Q: What are the two sequences?

A: The target is a phage protein, or possibly one domain of it: MDEVLELLKLKLGISTSKRDIILENTIESVKVELKEMQGIELDLDNESHTAFLIDYAEFRYKGGEDIPRHLKWRLNNFYIKAGVKK

The starting design is a 92-residue minibinder: DPNELRLVDLFDLEDVEVIYVDEGKRNMAIFLVKLDMSEEEKERFASRAAREILKENPEFVLEDLDTGRDEDGENFVVAIQLRRKTEEELLQ

Q: Where do they meet?

A: The binder's strands and loops lie against a mostly helical site. Binder I19, V21, M28, I30, L32 and V77 cover a greasy patch around target W73, Y79 and I80. Binder K25 and R26 meet target M37 and Q38, while binder D64, D66 and E71 form salt bridges with target K72, R69 and K81, respectively. All structures and binding outcomes here are computed, not measured.

Q: With that design as the template, does predicted binding survive E17->M + K25->L + R26->D + D66->E intact?

A: No, it weakens sharply. The variant cannot be placed reliably, so its contacts are unknown. In the template, binder R26 hydrogen-bonds to target Q38, and binder D66 engages target R69 and W73. Disturbing both regions may be costly, but no single edit can be blamed.

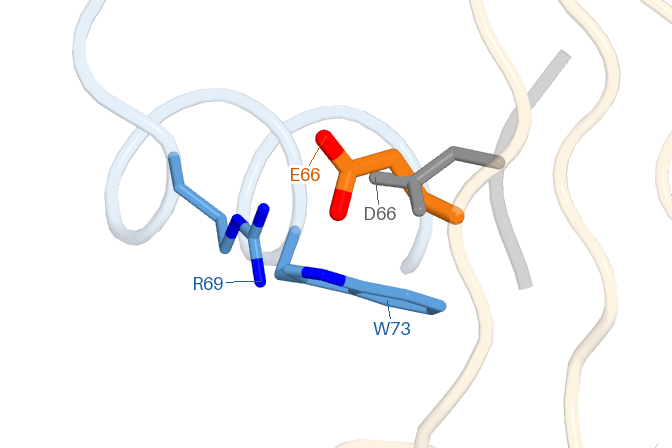
D66->E beside target R69 and W73, with the old side chain gray, the new one orange and target residues blue. Here and below, any dashes link polar atoms that lie close in one sampled model; the discussion ignores those that don't recur across predictions.

Q: Is the I19->Q variant predicted to be a poorer binder than the template?

A: Yes, a poorer binder. On the first strand, isoleucine rests against target I80, G83 and V84, whereas glutamine keeps only G83. A polar amide probably suits this nonpolar surface badly.

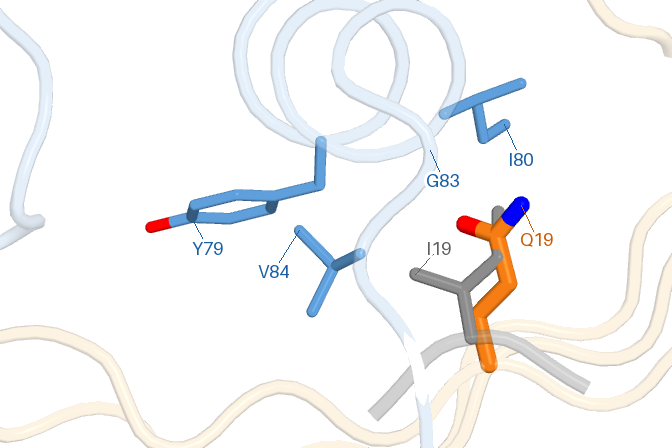
I19->Q near target I80, G83 and V84.

Q: Does D9->N + K25->E + R26->V + E71->D hurt predicted binding?

A: No, it helps, and this becomes the template. Binder V26 gives up arginine's hydrogen bond but still lies against target Q38 and Y79. Binder D71 trades the salt bridge to target K81 for closer engagement of N77, including an extra hydrogen bond. Binder E25 keeps the backbone hydrogen bond to target M37, and position 9 stays off the interface. The credit belongs to the set.

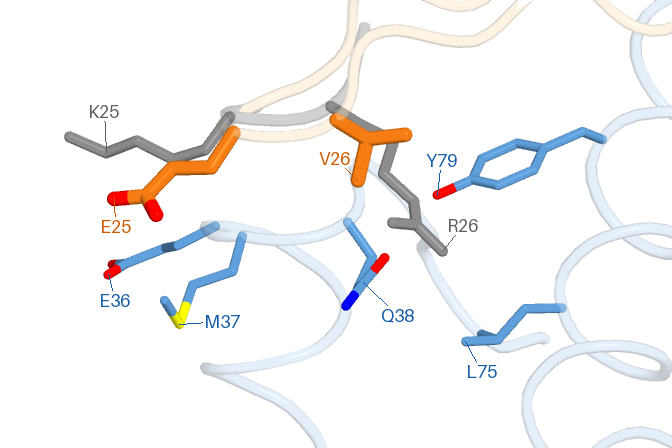
R26->V and K25->E near target M37, Q38 and Y79.

Q: Does binding survive I19->V intact in the model?

A: Yes, essentially intact, and the template stays. The shorter valine keeps target G83 and loses I80. Since glutamine also loses I80, its penalty seems to come more from polarity or shape than from that missing contact.

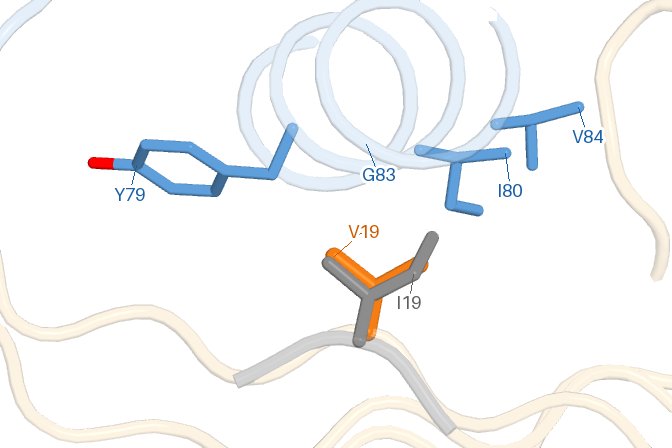
I19->V near target I80 and G83.

Q: Is I19->W + E23->S + E25->Q + D71->E expected to make a poorer binder?

A: Yes, a far poorer one, with no dependable bound structure. Tryptophan may be too bulky where binder I19 meets target I80 and G83, but the edits beside target M37 and N77 could also contribute.

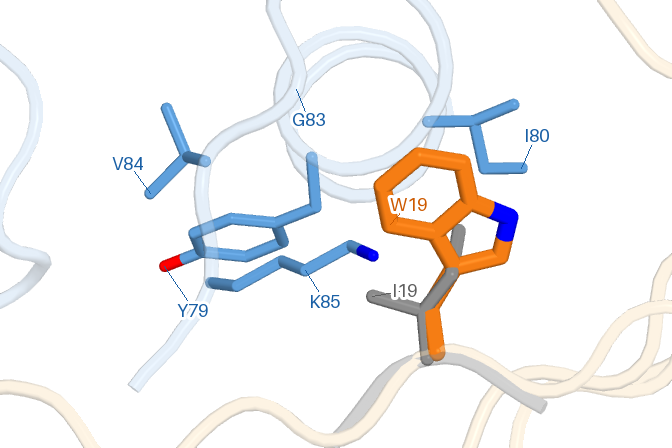
I19->W near target Y79, I80, G83 and V84.

Q: Does E23->R hurt the modelled binding?

A: No, it helps, and R23 joins the template. Glutamate on the first strand only grazes target M37, Q38 and G39. Arginine hydrogen-bonds to the backbone of target G39 and lies against G39 and Y79. Its reach and its hydrogen-donating tip, which glutamate lacks, probably explain the gain.

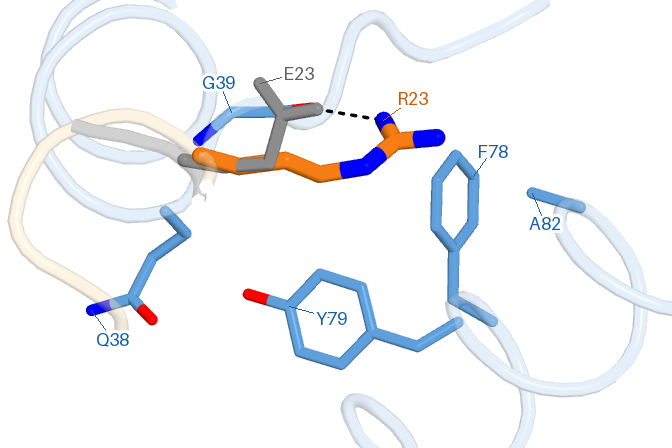
E23->R near target Q38, G39 and Y79.

Q: Does predicted binding come through E25->T + L32->F + D71->N + A79->Q intact?

A: No, it weakens greatly, and no trustworthy pose emerges. In this template, binder D71 reaches target K81 as well as N77, and neutral asparagine cannot form that salt bridge. Larger side chains at binder 32 and 79 might also crowd target I80 and W73. These causes cannot be separated.

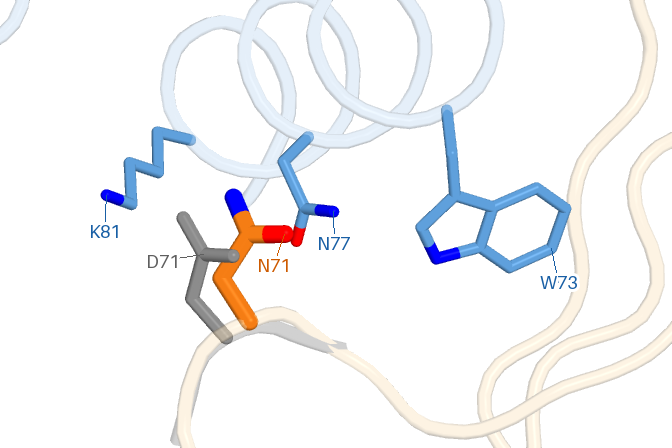
D71->N near target W73, N77 and K81, with the variant laid onto the earlier design's pose.

Q: Is the E17->R variant a poorer binder in the predictions?

A: No, an equivalent one, so E17 stays. Glutamate skims target G83 and V84, while arginine hydrogen-bonds to the G83 backbone and leans on V84. An added bond at this exposed edge may do little more than replace one to water.

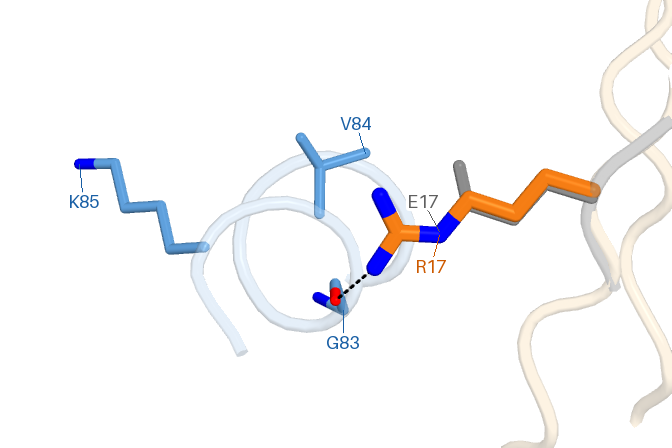
E17->R near target G83, V84 and K85.

Q: Does F60->Y hurt computed binding?

A: Yes, it hurts. Neither residue, on the binder's third strand, keeps contact with the target, so the interface offers no explanation. The added hydroxyl might disturb the binder's own packing.

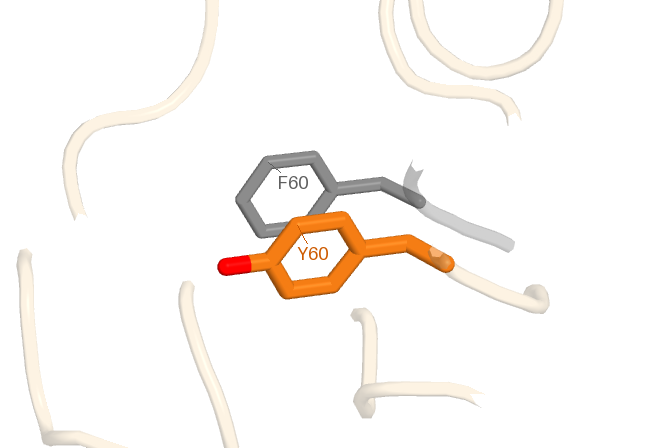
F60->Y, with no target residue close enough to be drawn.

Q: Is binding expected to survive L10->E + L13->E + Y20->L + E25->K?

A: Yes, and it improves, giving a new template. Binder positions 10, 13 and 20 lie off the interface, and the restored K25 holds target M37 through the backbone just as glutamate does. The one new contact is between binder A79 and target W73. The benefit may be indirect, through the binder's fold or surface charge, and no edit is isolated.

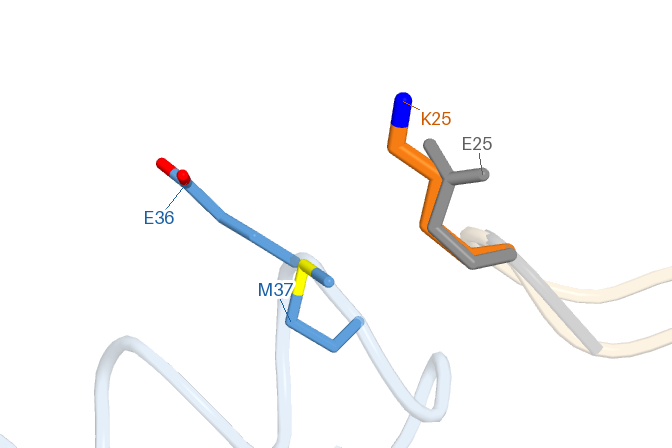
E25->K near target E36 and M37.

Q: Is E17->A + R23->K + D70->R + A79->M predicted to give a poorer binder?

A: Yes, much poorer, and its placement is uncertain. Binder E17 and D70 have only glancing contacts to lose. Lysine may not reproduce binder R23's hold on target G39, and methionine may not fit where binder A79 meets target W73, but both are conjectures.

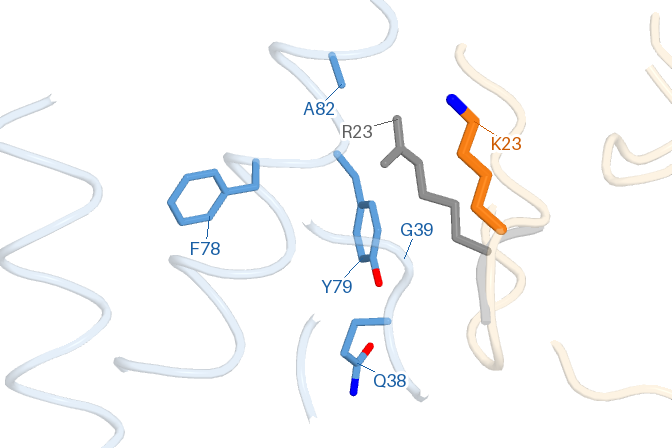
R23->K near target Q38, G39 and Y79.

Q: Does I19->T + D64->Y + G68->N + D71->Y hurt binding in the model?

A: Yes, badly. Binder Y64 and N68 gain contact with target K72 and W73. However, binder Y71 loses the bonds to target N77 and K81, T19 shifts from target I80 and G83 to V84, and L32 loses target I80. Together, the losses appear to outweigh the new contacts.

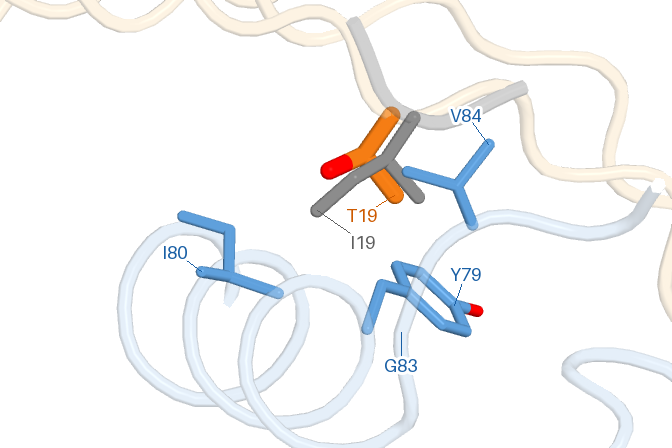
I19->T near target I80, G83 and V84.

Q: Does predicted binding survive V77->L intact?

A: No, it weakens. Both residues, on the fourth strand, touch target W73 and I80. Elsewhere, binder I30 gains target N76 and binder D71 sits less snugly against target K81. The longer leucine may nudge a close fit out of place.

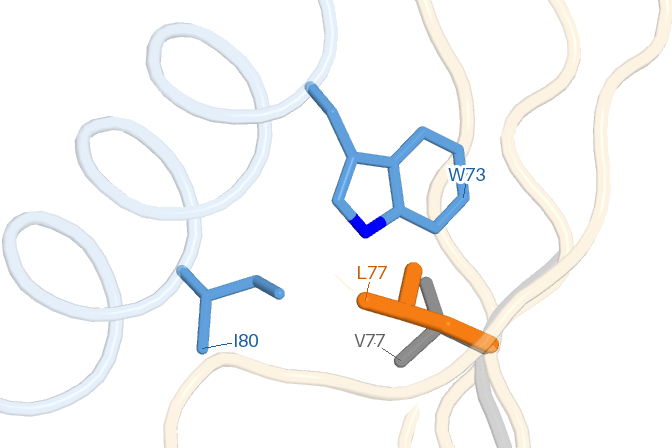
V77->L beside target W73 and I80.

Q: Is the E17->V + V21->E + R69->M + V77->P variant modelled as a poorer binder?

A: Yes, far poorer, with no reliable arrangement on the target. Binder E21 puts a charge where valine meets target Y79, and proline at binder 77 removes a backbone hydrogen-bond donor from a strand. Either could be damaging. Binder R69 bonds to target W73 through its backbone, which methionine could in principle preserve.

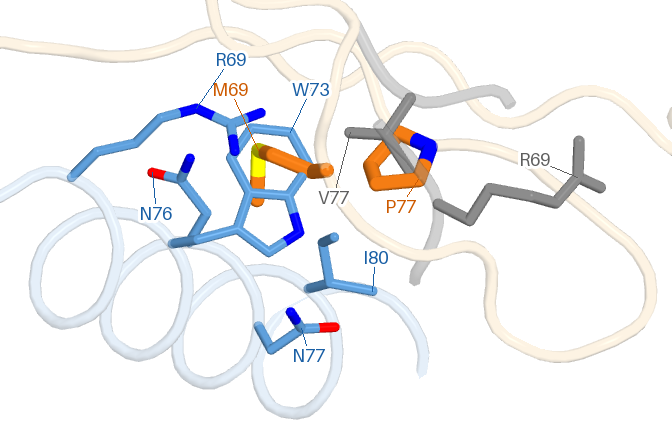
V77->P and R69->M near target W73, N77 and I80, with the variant laid onto the earlier design's pose.

Q: Does E13->L + E17->R + D22->N + D71->E hurt predicted binding?

A: No, it is essentially unchanged, and the template stays. Binder E71 keeps the salt bridge to target K81 but loses N77, binder R17 touches target V84, and positions 13 and 22 remain off the interface. Contacts around target W73 also rearrange. Either acid seems acceptable at 71, although the edits could be offsetting one another.

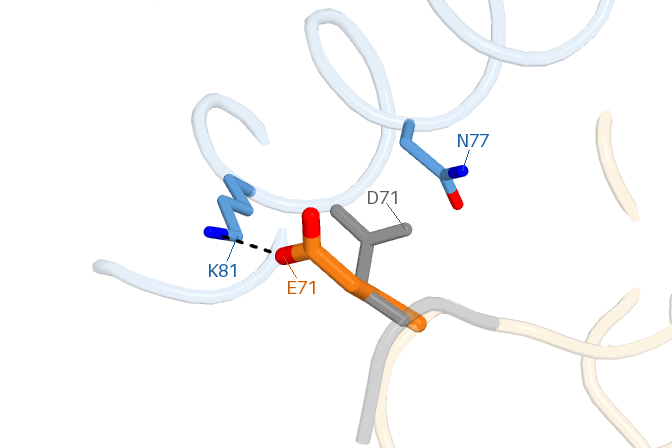
D71->E beside target N77 and K81.

Q: Does modelled binding survive I19->L + R23->L + I30->F + D71->Y intact?

A: No, it falls steeply. Binder L23 loses the hold on target G39 and Y79, and nearby K25 loses its backbone bond to target M37. Binder Y71 keeps a backbone bond to target N77 but drops K81. Binder L19 retains only target I80, while F30 adds target N76. Loosening both flanks of the patch is a plausible cause.

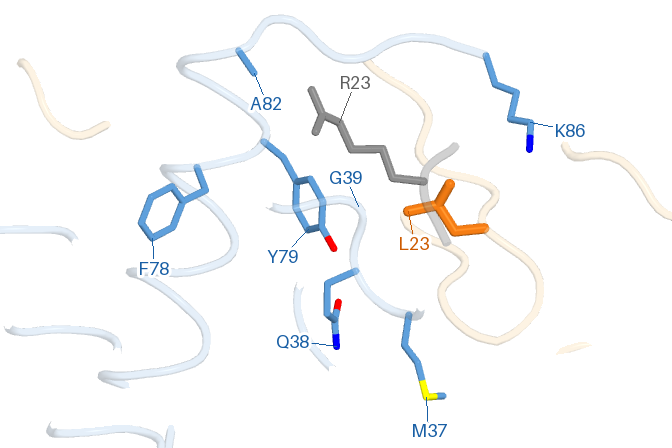
R23->L near target M37, Q38, G39 and Y79.

Q: Is the V21->M variant expected to be a poorer binder?

A: Yes, a far poorer one. Methionine still touches target Y79, but binder R23 no longer rests against target G39 and Y79, and binder A79 loses target W73. The longer side chain probably displaces its neighbours, so staying hydrophobic is not enough.

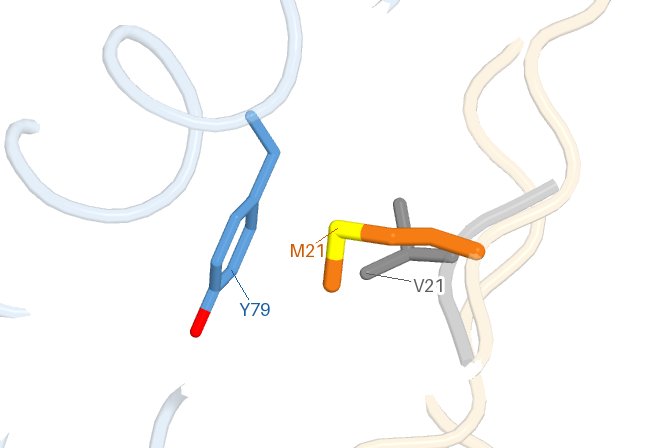
V21->M beside target Y79.

Q: Does D64->N hurt the computed binding?

A: No, it is about the same, and D64 stays. The starting salt bridge to target K72 is only a faint contact in this template, and asparagine loses even that. This charge appears dispensable.

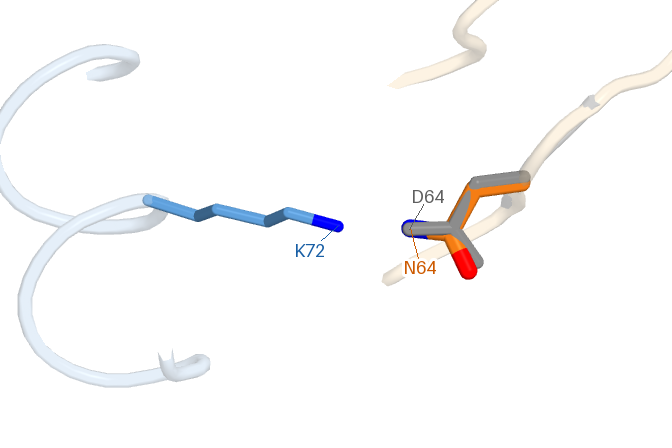
D64->N near target K72.

Q: Does predicted binding survive M28->V + A29->K + I30->P + V33->I intact?

A: No, it weakens drastically, leaving no credible pose. All these edits fall on the second strand, where binder I30 covers target Y79 and I80, M28 brushes the target, and A29 and V33 make no lasting contact. Proline could break the strand, though it is not tested alone.

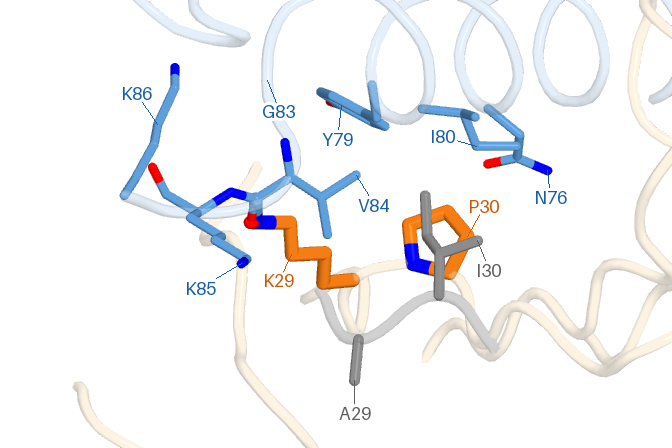
I30->P and A29->K near target N76, Y79 and I80.

Q: Which design comes out best overall?

A: The last template, which is predicted to bind far better than the start, with a confidently modelled interface. It carries D9->N + L10->E + L13->E + Y20->L + E23->R + R26->V + E71->D, with lysine back at 25.

Its sequence is: DPNELRLVNEFDEEDVEVILVDRGKVNMAIFLVKLDMSEEEKERFASRAAREILKENPEFVLEDLDTGRDDDGENFVVAIQLRRKTEEELLQ

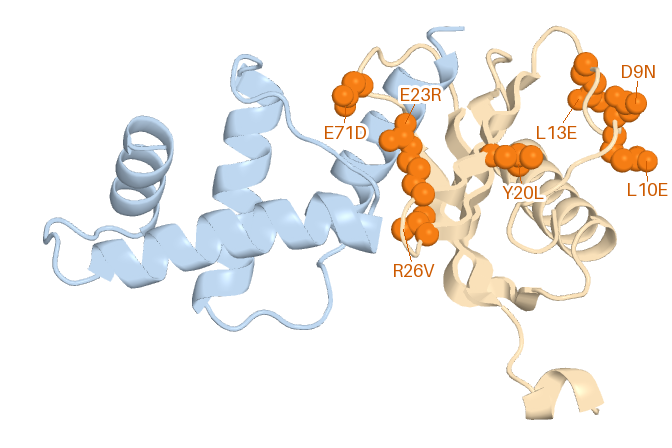
The whole final complex, with the target pale blue, the binder pale orange and side chains that differ from the start as orange spheres.

Q: What does this target want from a binder?

A: The predictions favor closely fitted aliphatic side chains over target W73, Y79 and I80: valine at binder 21 and 77, and isoleucine or valine at 19. Binder V26, I30, L32 and A79 complete that surface, though none is tested alone.

On one flank, they favor arginine at binder 23, reaching target G39 and Y79. Binder 25 bonds to target M37 through its backbone, with either lysine or glutamate. On the other flank, the best design has acids at binder 66 and 71 facing target R69 and K81, and backbone bonds from binder 67, 69 and 71 to target R69, W73 and N77. Binder 17 and 64 seem more forgiving.

The predictions argue against methionine at binder 21, leucine at 77, glutamine at 19 and tyrosine at 60. With less certainty, because the edits come in groups, they also disfavor strand prolines, extra bulk over the hydrophobic patch and losing the acid at 71.